Client: Which surface of this UPF0231 family protein from Oceanospirillaceae does my nanobody cover?

Target: MDYRFFYNERQLPCARLSMDHEAFGLWLTDELGADTEQLSRLLQAITSLEQGQQTDFQWQGRDFLLRLTRDDAEVIALVLLQDHSLEELEGEDLEFYDAESFAACGLDDFKELLSEWQEFLLD

Starting nanobody: EVQLQASGGGFVQPGGSLRLSCAASGYSLSFFNMGWFRQAPGKEREFVSAISYSSDGTTYYADSVKGRFTISRDNSKNTVYLQMNSLRAEDTATYYCAPPAVTSPDVSPSDVNYWGQGTQVTVSS

Predicted complex (target, then binder):
Amino acid sequence: MDYRFFYNERQLPCARLSMDHEAFGLWLTDELGADTEQLSRLLQAITSLEQGQQTDFQWQGRDFLLRLTRDDAEVIALVLLQDHSLEELEGEDLEFYDAESFAACGLDDFKELLSEWQEFLLD
Amino acid sequence: EVQLQASGGGFVQPGGSLRLSCAASGYSLSFFNMGWFRQAPGKEREFVSAISYSSDGTTYYADSVKGRFTISRDNSKNTVYLQMNSLRAEDTATYYCAPPAVTSPDVSPSDVNYWGQGTQVTVSS
Repeated sequence: MDYRFFYNERQLPCARLSMDHEAFGLWLTDELGADTEQLSRLLQAITSLEQGQQTDFQWQGRDFLLRLTRDDAEVIALVLLQDHSLEELEGEDLEFYDAESFAACGLDDFKELLSEWQEFLLD
Repeated sequence: EVQLQASGGGFVQPGGSLRLSCAASGYSLSFFNMGWFRQAPGKEREFVSAISYSSDGTTYYADSVKGRFTISRDNSKNTVYLQMNSLRAEDTATYYCAPPAVTSPDVSPSDVNYWGQGTQVTVSS
């Protein structure tokens, strides 16, 4: 994954991802942000998944649902999960998702993304 | 915002059974890990049971309810159930369904962002 971390004009940490991973950037910036306690919980959850201690993990934030399994990470905008949006999704190909509304990657890549975010926040 | 409604509570004698239901208006529950939590008067909410969204449908239980309670999911009805058997006085509480952060015995109610209305279960002779 290609990503860039920076502080904006208001000194808030931001992430931008490309190549159909833009939703991870929005999630890092707007949901997780600089909450290092939650970041630590997420990294612990990933370890538990890798060790087979649990089959999945989820975190429902204000605007996104994060879903983790042993193999995959997904971030899903909550508006897509409403009945009206779900009816449209069931009738349409997933390739029509806005890249700012849904992103997926392997759990290993997501772990690396979170670890790099953690290092960025600690500098 | 997802609003969940638990139902099916009531009065029951010790040793009795109840089945609770959890439904959501406007959202598909099939995308979420789902769980049951409870709160007795004057106590903190506590974890009861969870079921994962994955195809395996793995279930988890608090130690206090293992062997007595069974969580299940019916995605065709967009509903999650809690079958409660061998009820005891200490099971008296308001029961809530909610999407937990994890589907493990270590689930914390503090990680739940949205709580709906609960259903009262009273176990008394």

Consultant: It covers strands bearing target Asp56, Gln58 and Arg67, and a helical patch around Leu81. Numbering is sequential along each chain, not an antibody scheme. All structures and outcomes here are computed, not measured.

Client: For the first round, how does F31W+Y114N alter recognition of the target?

Consultant: Predicted recognition is unchanged. In CDR1, the larger Trp31 keeps target Leu81 and adds packing on Arg67 and Ile76, while CDR3's Asn114 gives up Gln60. The effects may cancel, and the starting design remains the reference.

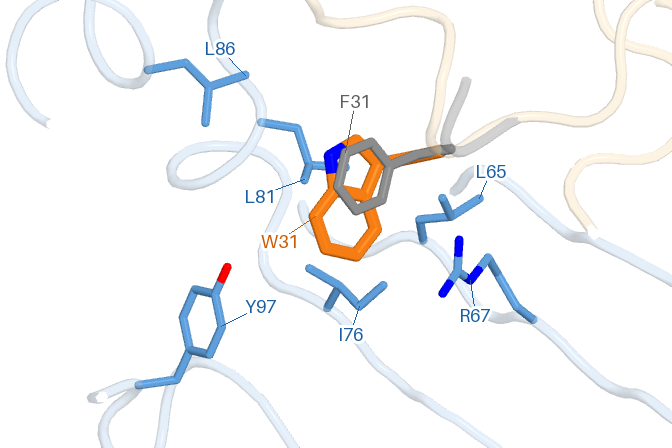
F31W near target Arg67, Ile76 and Leu81, with the old side chain gray, the new orange and target residues blue. Here and below, any dashes link polar atoms that lie close in one sampled model; the description keeps to bonds found in a majority of the models.

Client: Is binding lost with G26R+Y114N?

Consultant: No, it's predicted to hold. CDR1 position 26 bonds to target Asp83 through backbone, which arginine also supplies. Asn114 only grazes target Gln60, so that packing seems dispensable.

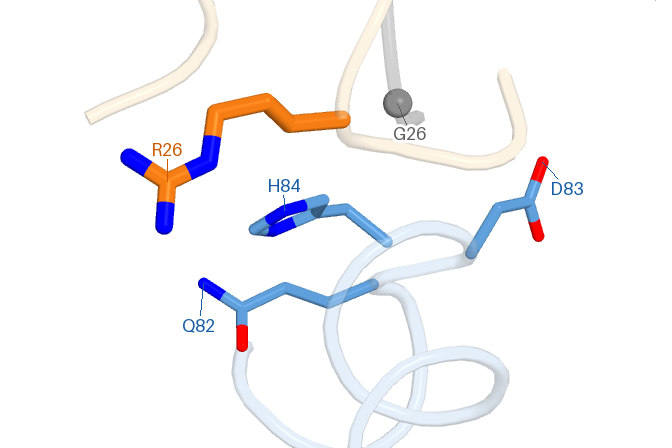
G26R beside target Gln82, Asp83 and His84.

Client: Does P100I raise, lower or preserve binding?

Consultant: It's expected to preserve it. This CDR3 position loses its backbone hydrogen bond to target Gln58, but binder Phe31 and Tyr53 pick up that residue, perhaps compensating.

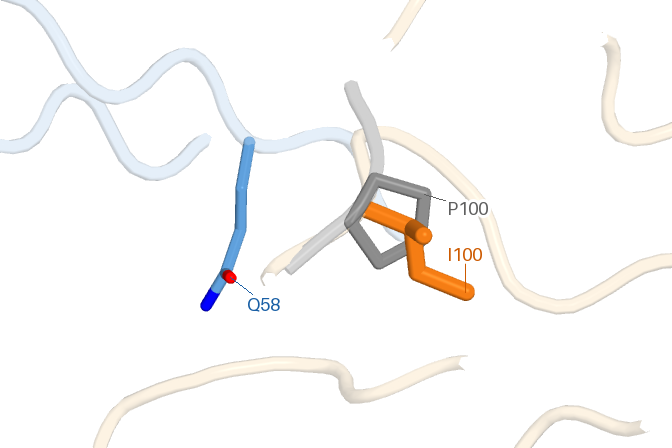
P100I beside target Gln58.

Client: Would ordering Y27V give me a better binder?

Consultant: No, a worse one is predicted. CDR1's Tyr27 rests on target Leu81 and Gln82 and hydrogen-bonds to the latter. Valine is short, has no hydroxyl and scarcely reaches either.

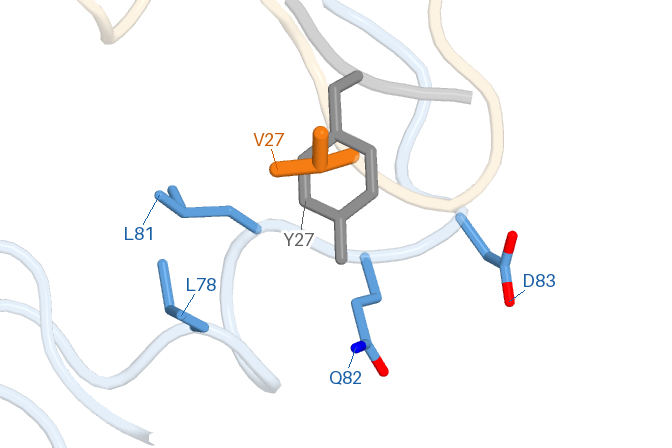
Y27V near target Leu81 and Gln82.

Client: Does N33S+T103V outperform the reference?

Consultant: Yes, in the predictions, and it becomes the reference. CDR1's smaller Ser33 keeps the hydrogen bonds to target Asp56 and Gln58. In CDR3, Val103 trades threonine's bond to Asp56 for packing there and backbone pairing with Thr55 and Asp56. That strand-like pairing may help, though the substitutions aren't separated.

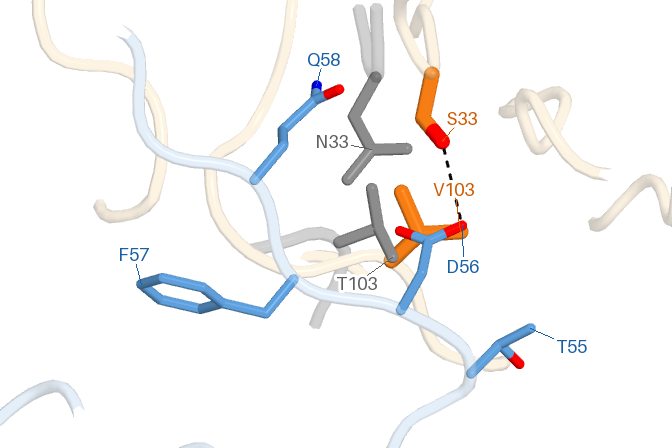
N33S+T103V along target Thr55 to Gln58.

Client: How does F32Y+V102P alter recognition?

Consultant: Predicted recognition worsens sharply. CDR1's Tyr32 keeps target Leu65 and Leu81 and bonds to Gln60, but CDR3's Pro102 loses valine's packing on Gln54 and Phe57. Proline may constrain the loop badly, though either substitution could be responsible.

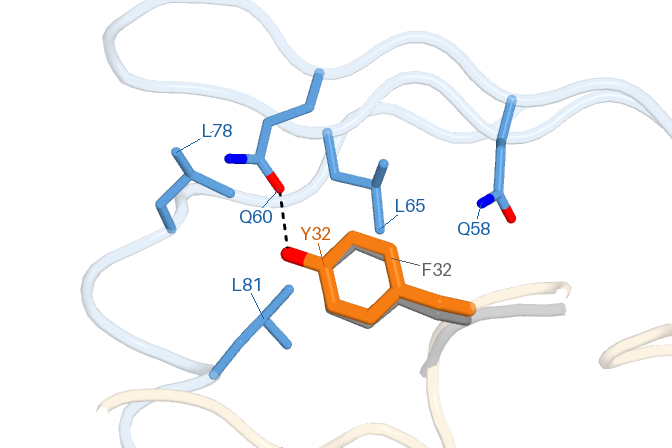
F32Y near target Gln60, Leu65 and Leu81.

Client: Is binding lost with S33K?

Consultant: Yes, predicted binding falls steeply. Lysine forms a salt bridge with target Asp56, but the pose shifts and binder Phe31 loses its bond to target Arg67. The long side chain probably doesn't fit where serine does.

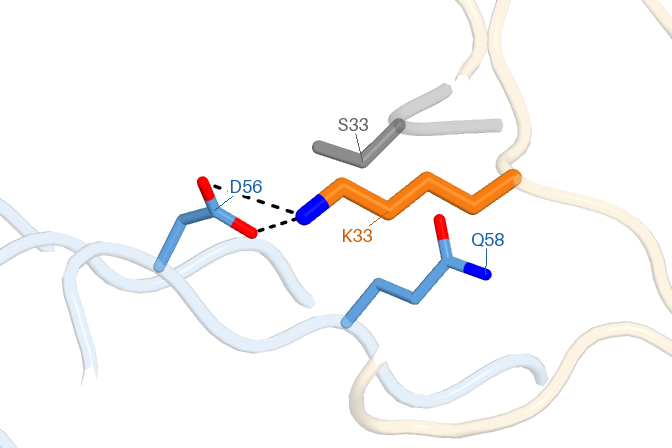
S33K beside target Asp56 and Gln58.

Client: Consider S28N+Y53F. What happens to binding?

Consultant: It's predicted to rise, and both carry forward. CDR1's Asn28 keeps the backbone bond to target Leu81 and packs on Glu87 instead of Leu86. CDR2's Phe53, without the hydroxyl, adds target Thr69 to Asp56 and Arg67. Either could account for the gain.

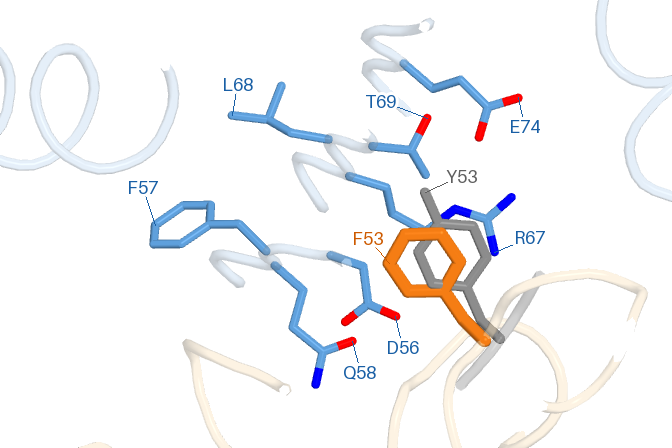
Y53F near target Asp56, Arg67 and Thr69.

Client: Would F31D+P99D give me a better binder?

Consultant: No, a much worse one by prediction. Asp31 forms a salt bridge with target Arg67, and CDR3's Asp99 bonds to Gln58, which proline only brushes. But the pose shifts, breaking binder Val103's pairing with target Thr55. Charge beside target Leu81 may also be costly.

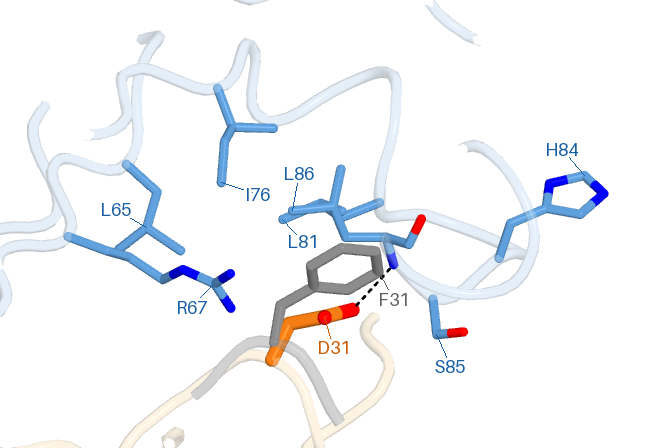
F31D near target Arg67, Leu81 and Leu86.

Client: Does P100Q outperform the reference?

Consultant: No, it's modelled to fall far short. The backbone bond to target Gln58 goes, as does binder Val103's pairing with target Thr55 and Asp56. Isoleucine is tolerated before that pairing exists, so proline may support this particular loop arrangement.

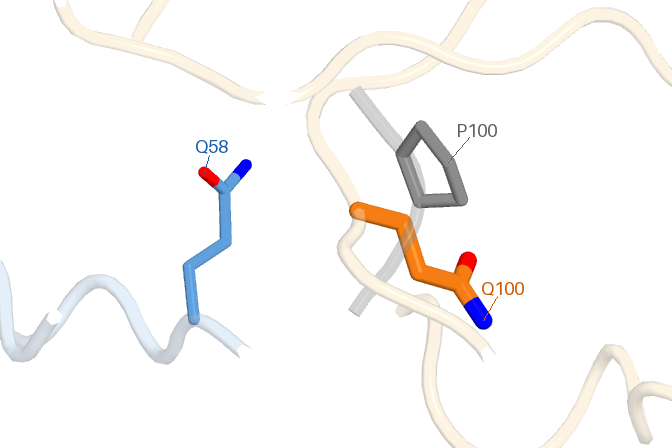
P100Q beside target Gln58.

Client: How does F31D+F32L alter recognition?

Consultant: Predicted recognition is much worse. Asp31 still touches target Leu81 but has no salt bridge here, and Leu32 keeps Leu65 while losing Leu81. Removing both rings probably leaves these greasy residues poorly covered.

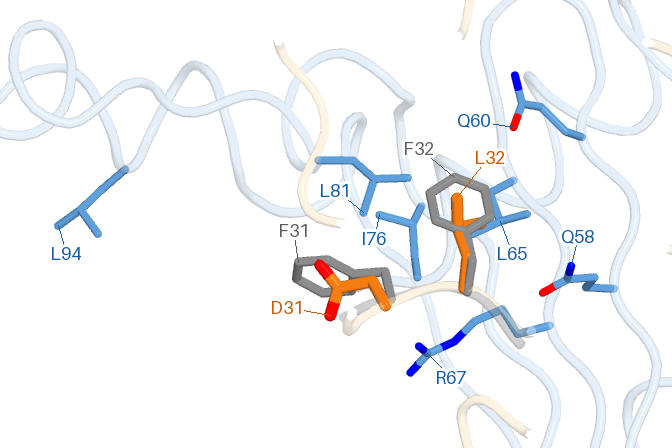
F31D+F32L near target Leu65, Arg67 and Leu81.

Client: Is binding lost with Y27L+S33M?

Consultant: Yes, it's predicted to decline. Leu27 hardly reaches target Leu81 and Gln82. Met33 packs on target Gln58 but lacks serine's bond to Asp56, and binder Val103's backbone pairing disappears.

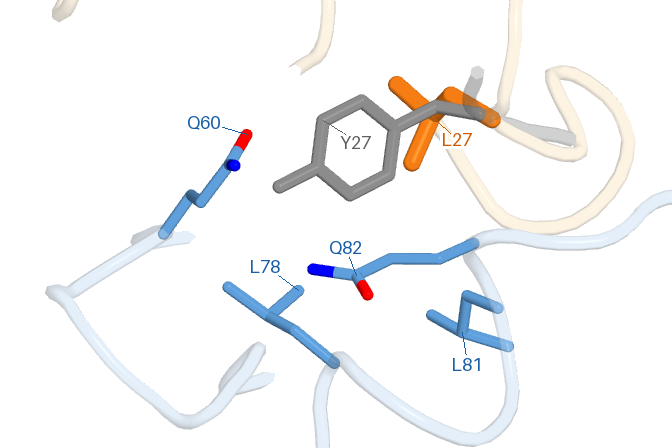
Y27L near target Leu81 and Gln82.

Client: Does Y27L+S33V raise, lower or preserve binding?

Consultant: It lowers predicted binding. Val33 is smaller than methionine but also lacks a hydroxyl for target Asp56, and the same pairing is lost. Leu27 again falls short, so position 33's share is uncertain.

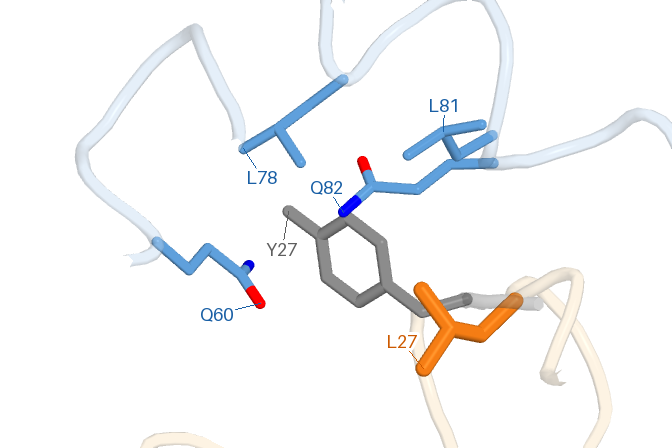
Y27L with target Gln60, Leu78, Leu81 and Gln82.

Client: Would ordering N28D+P99N give me a better binder?

Consultant: No, expect a worse one. Asn99 gains hydrogen bonds to target Gln58 and Gln60, but Asp28 brings a negative charge close to Glu87, plausibly causing repulsion. Binder Tyr27 also loses its bond to target Gln82.

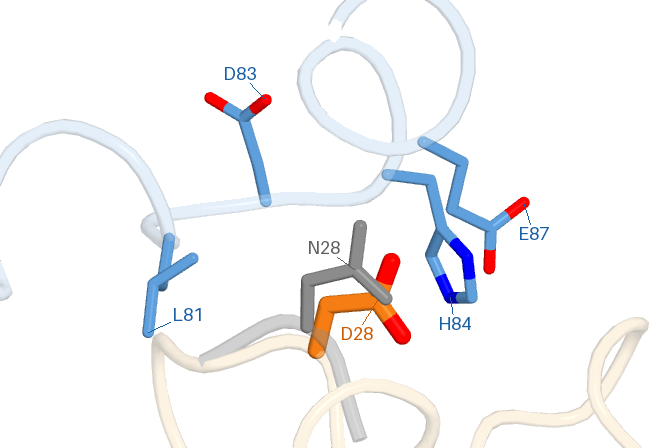
N28D near target Leu81 and Glu87.

Client: Does V102G outperform the reference?

Consultant: Yes, it's computed to, and it becomes the reference. Glycine gives up valine's packing on target Gln54 and Phe57, while binder Ala101 settles onto Phe57. Contacts alone hardly explain the gain, but backbone freedom may help, consistent with the proline variant's poor showing.

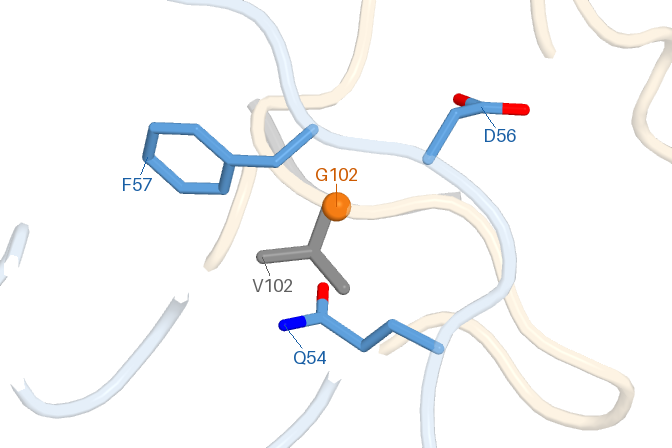
V102G near target Gln54, Asp56 and Phe57.

Client: How does Y27F+F53Y alter recognition?

Consultant: Predicted recognition deteriorates greatly. Phe27 loses the hydrogen bond to target Gln82 and the packing on Leu78, Leu81 and Gln82, while Tyr53 loses Thr69. The hydroxyl at 27 may anchor its ring, but both substitutions could contribute.

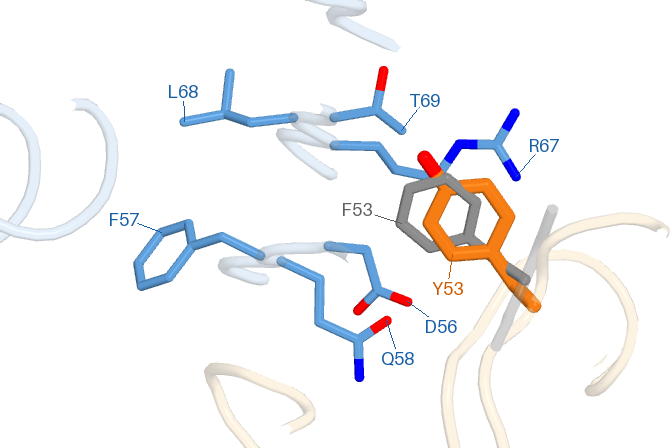
F53Y near target Asp56, Arg67 and Thr69.

Client: Is binding lost with F32V+S33N?

Consultant: Yes, heavily in the predictions. Asn33 keeps serine's hydrogen bonds, but Val32 loses target Leu81, and binder Tyr27 leaves target Leu78 and Gln82. Phe32's ring may help organise CDR1.

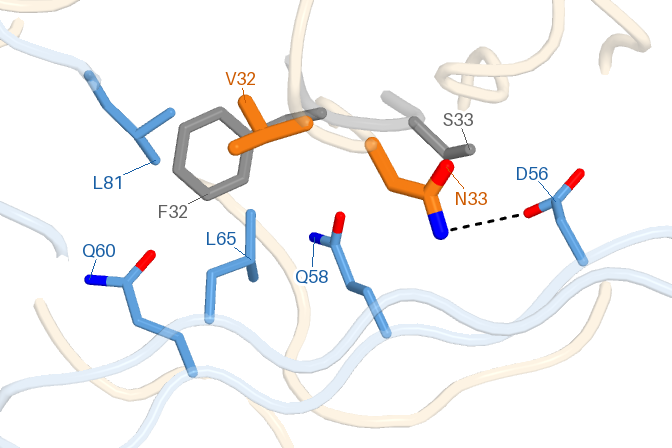
F32V+S33N near target Asp56, Gln58, Leu65 and Leu81.

Client: Consider P99R+V103N. What happens to binding?

Consultant: It's predicted to drop sharply. Pro99 only brushes target Gln58, whereas Val103 pairs with Thr55 and Asp56. The variant can't be placed reliably, so its contacts and the cause remain uncertain.

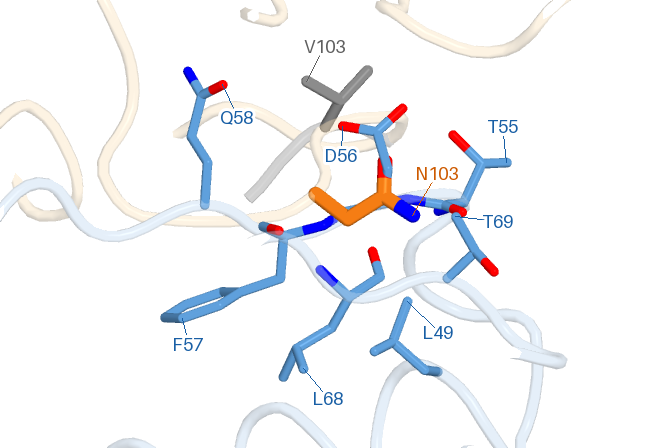
V103N laid onto the earlier design's pose, near target Thr55 and Asp56.

Client: Which design is best overall?

Consultant: The one carrying S28N+N33S+Y53F+V102G+T103V. It's predicted to bind far better than the start, with a confidently modelled interface.

Final nanobody: EVQLQASGGGFVQPGGSLRLSCAASGYNLSFFSMGWFRQAPGKEREFVSAISFSSDGTTYYADSVKGRFTISRDNSKNTVYLQMNSLRAEDTATYYCAPPAGVSPDVSPSDVNYWGQGTQVTVSS

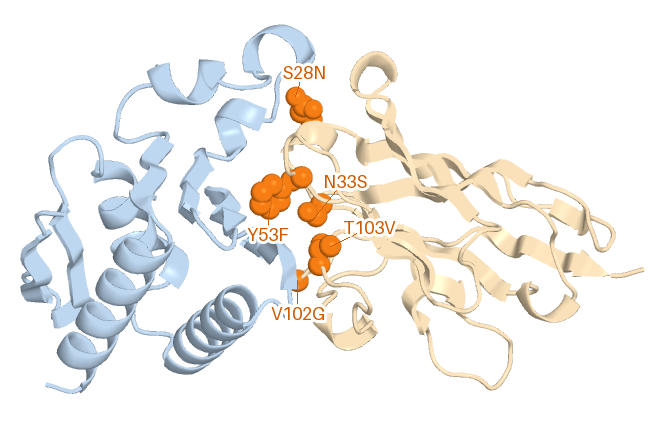
The final complex, target pale blue and binder pale orange, with side chains that differ from the start as orange spheres.

Client: What does this target want from a binder?

Consultant: Over the target's leucine patch, the predictions favor aromatics: binder Tyr27, whose hydroxyl can reach target Gln82, and Phe31 and Phe32 against target Leu81. Along the strands, they favor small, polar Ser33 bonding to target Asp56, Phe53 against target Arg67 and Thr69, and a CDR3 with Pro100, flexible Gly102 and Val103 pairing with the target's backbone.

They disfavor shrinking those aromatics, and long or nonpolar side chains at binder position 33. Variants with aspartate at 28 or 31, or without Pro99, also fare worse, though these changes only appear in pairs. New salt bridges bring no predicted benefit where the pose shifts with them.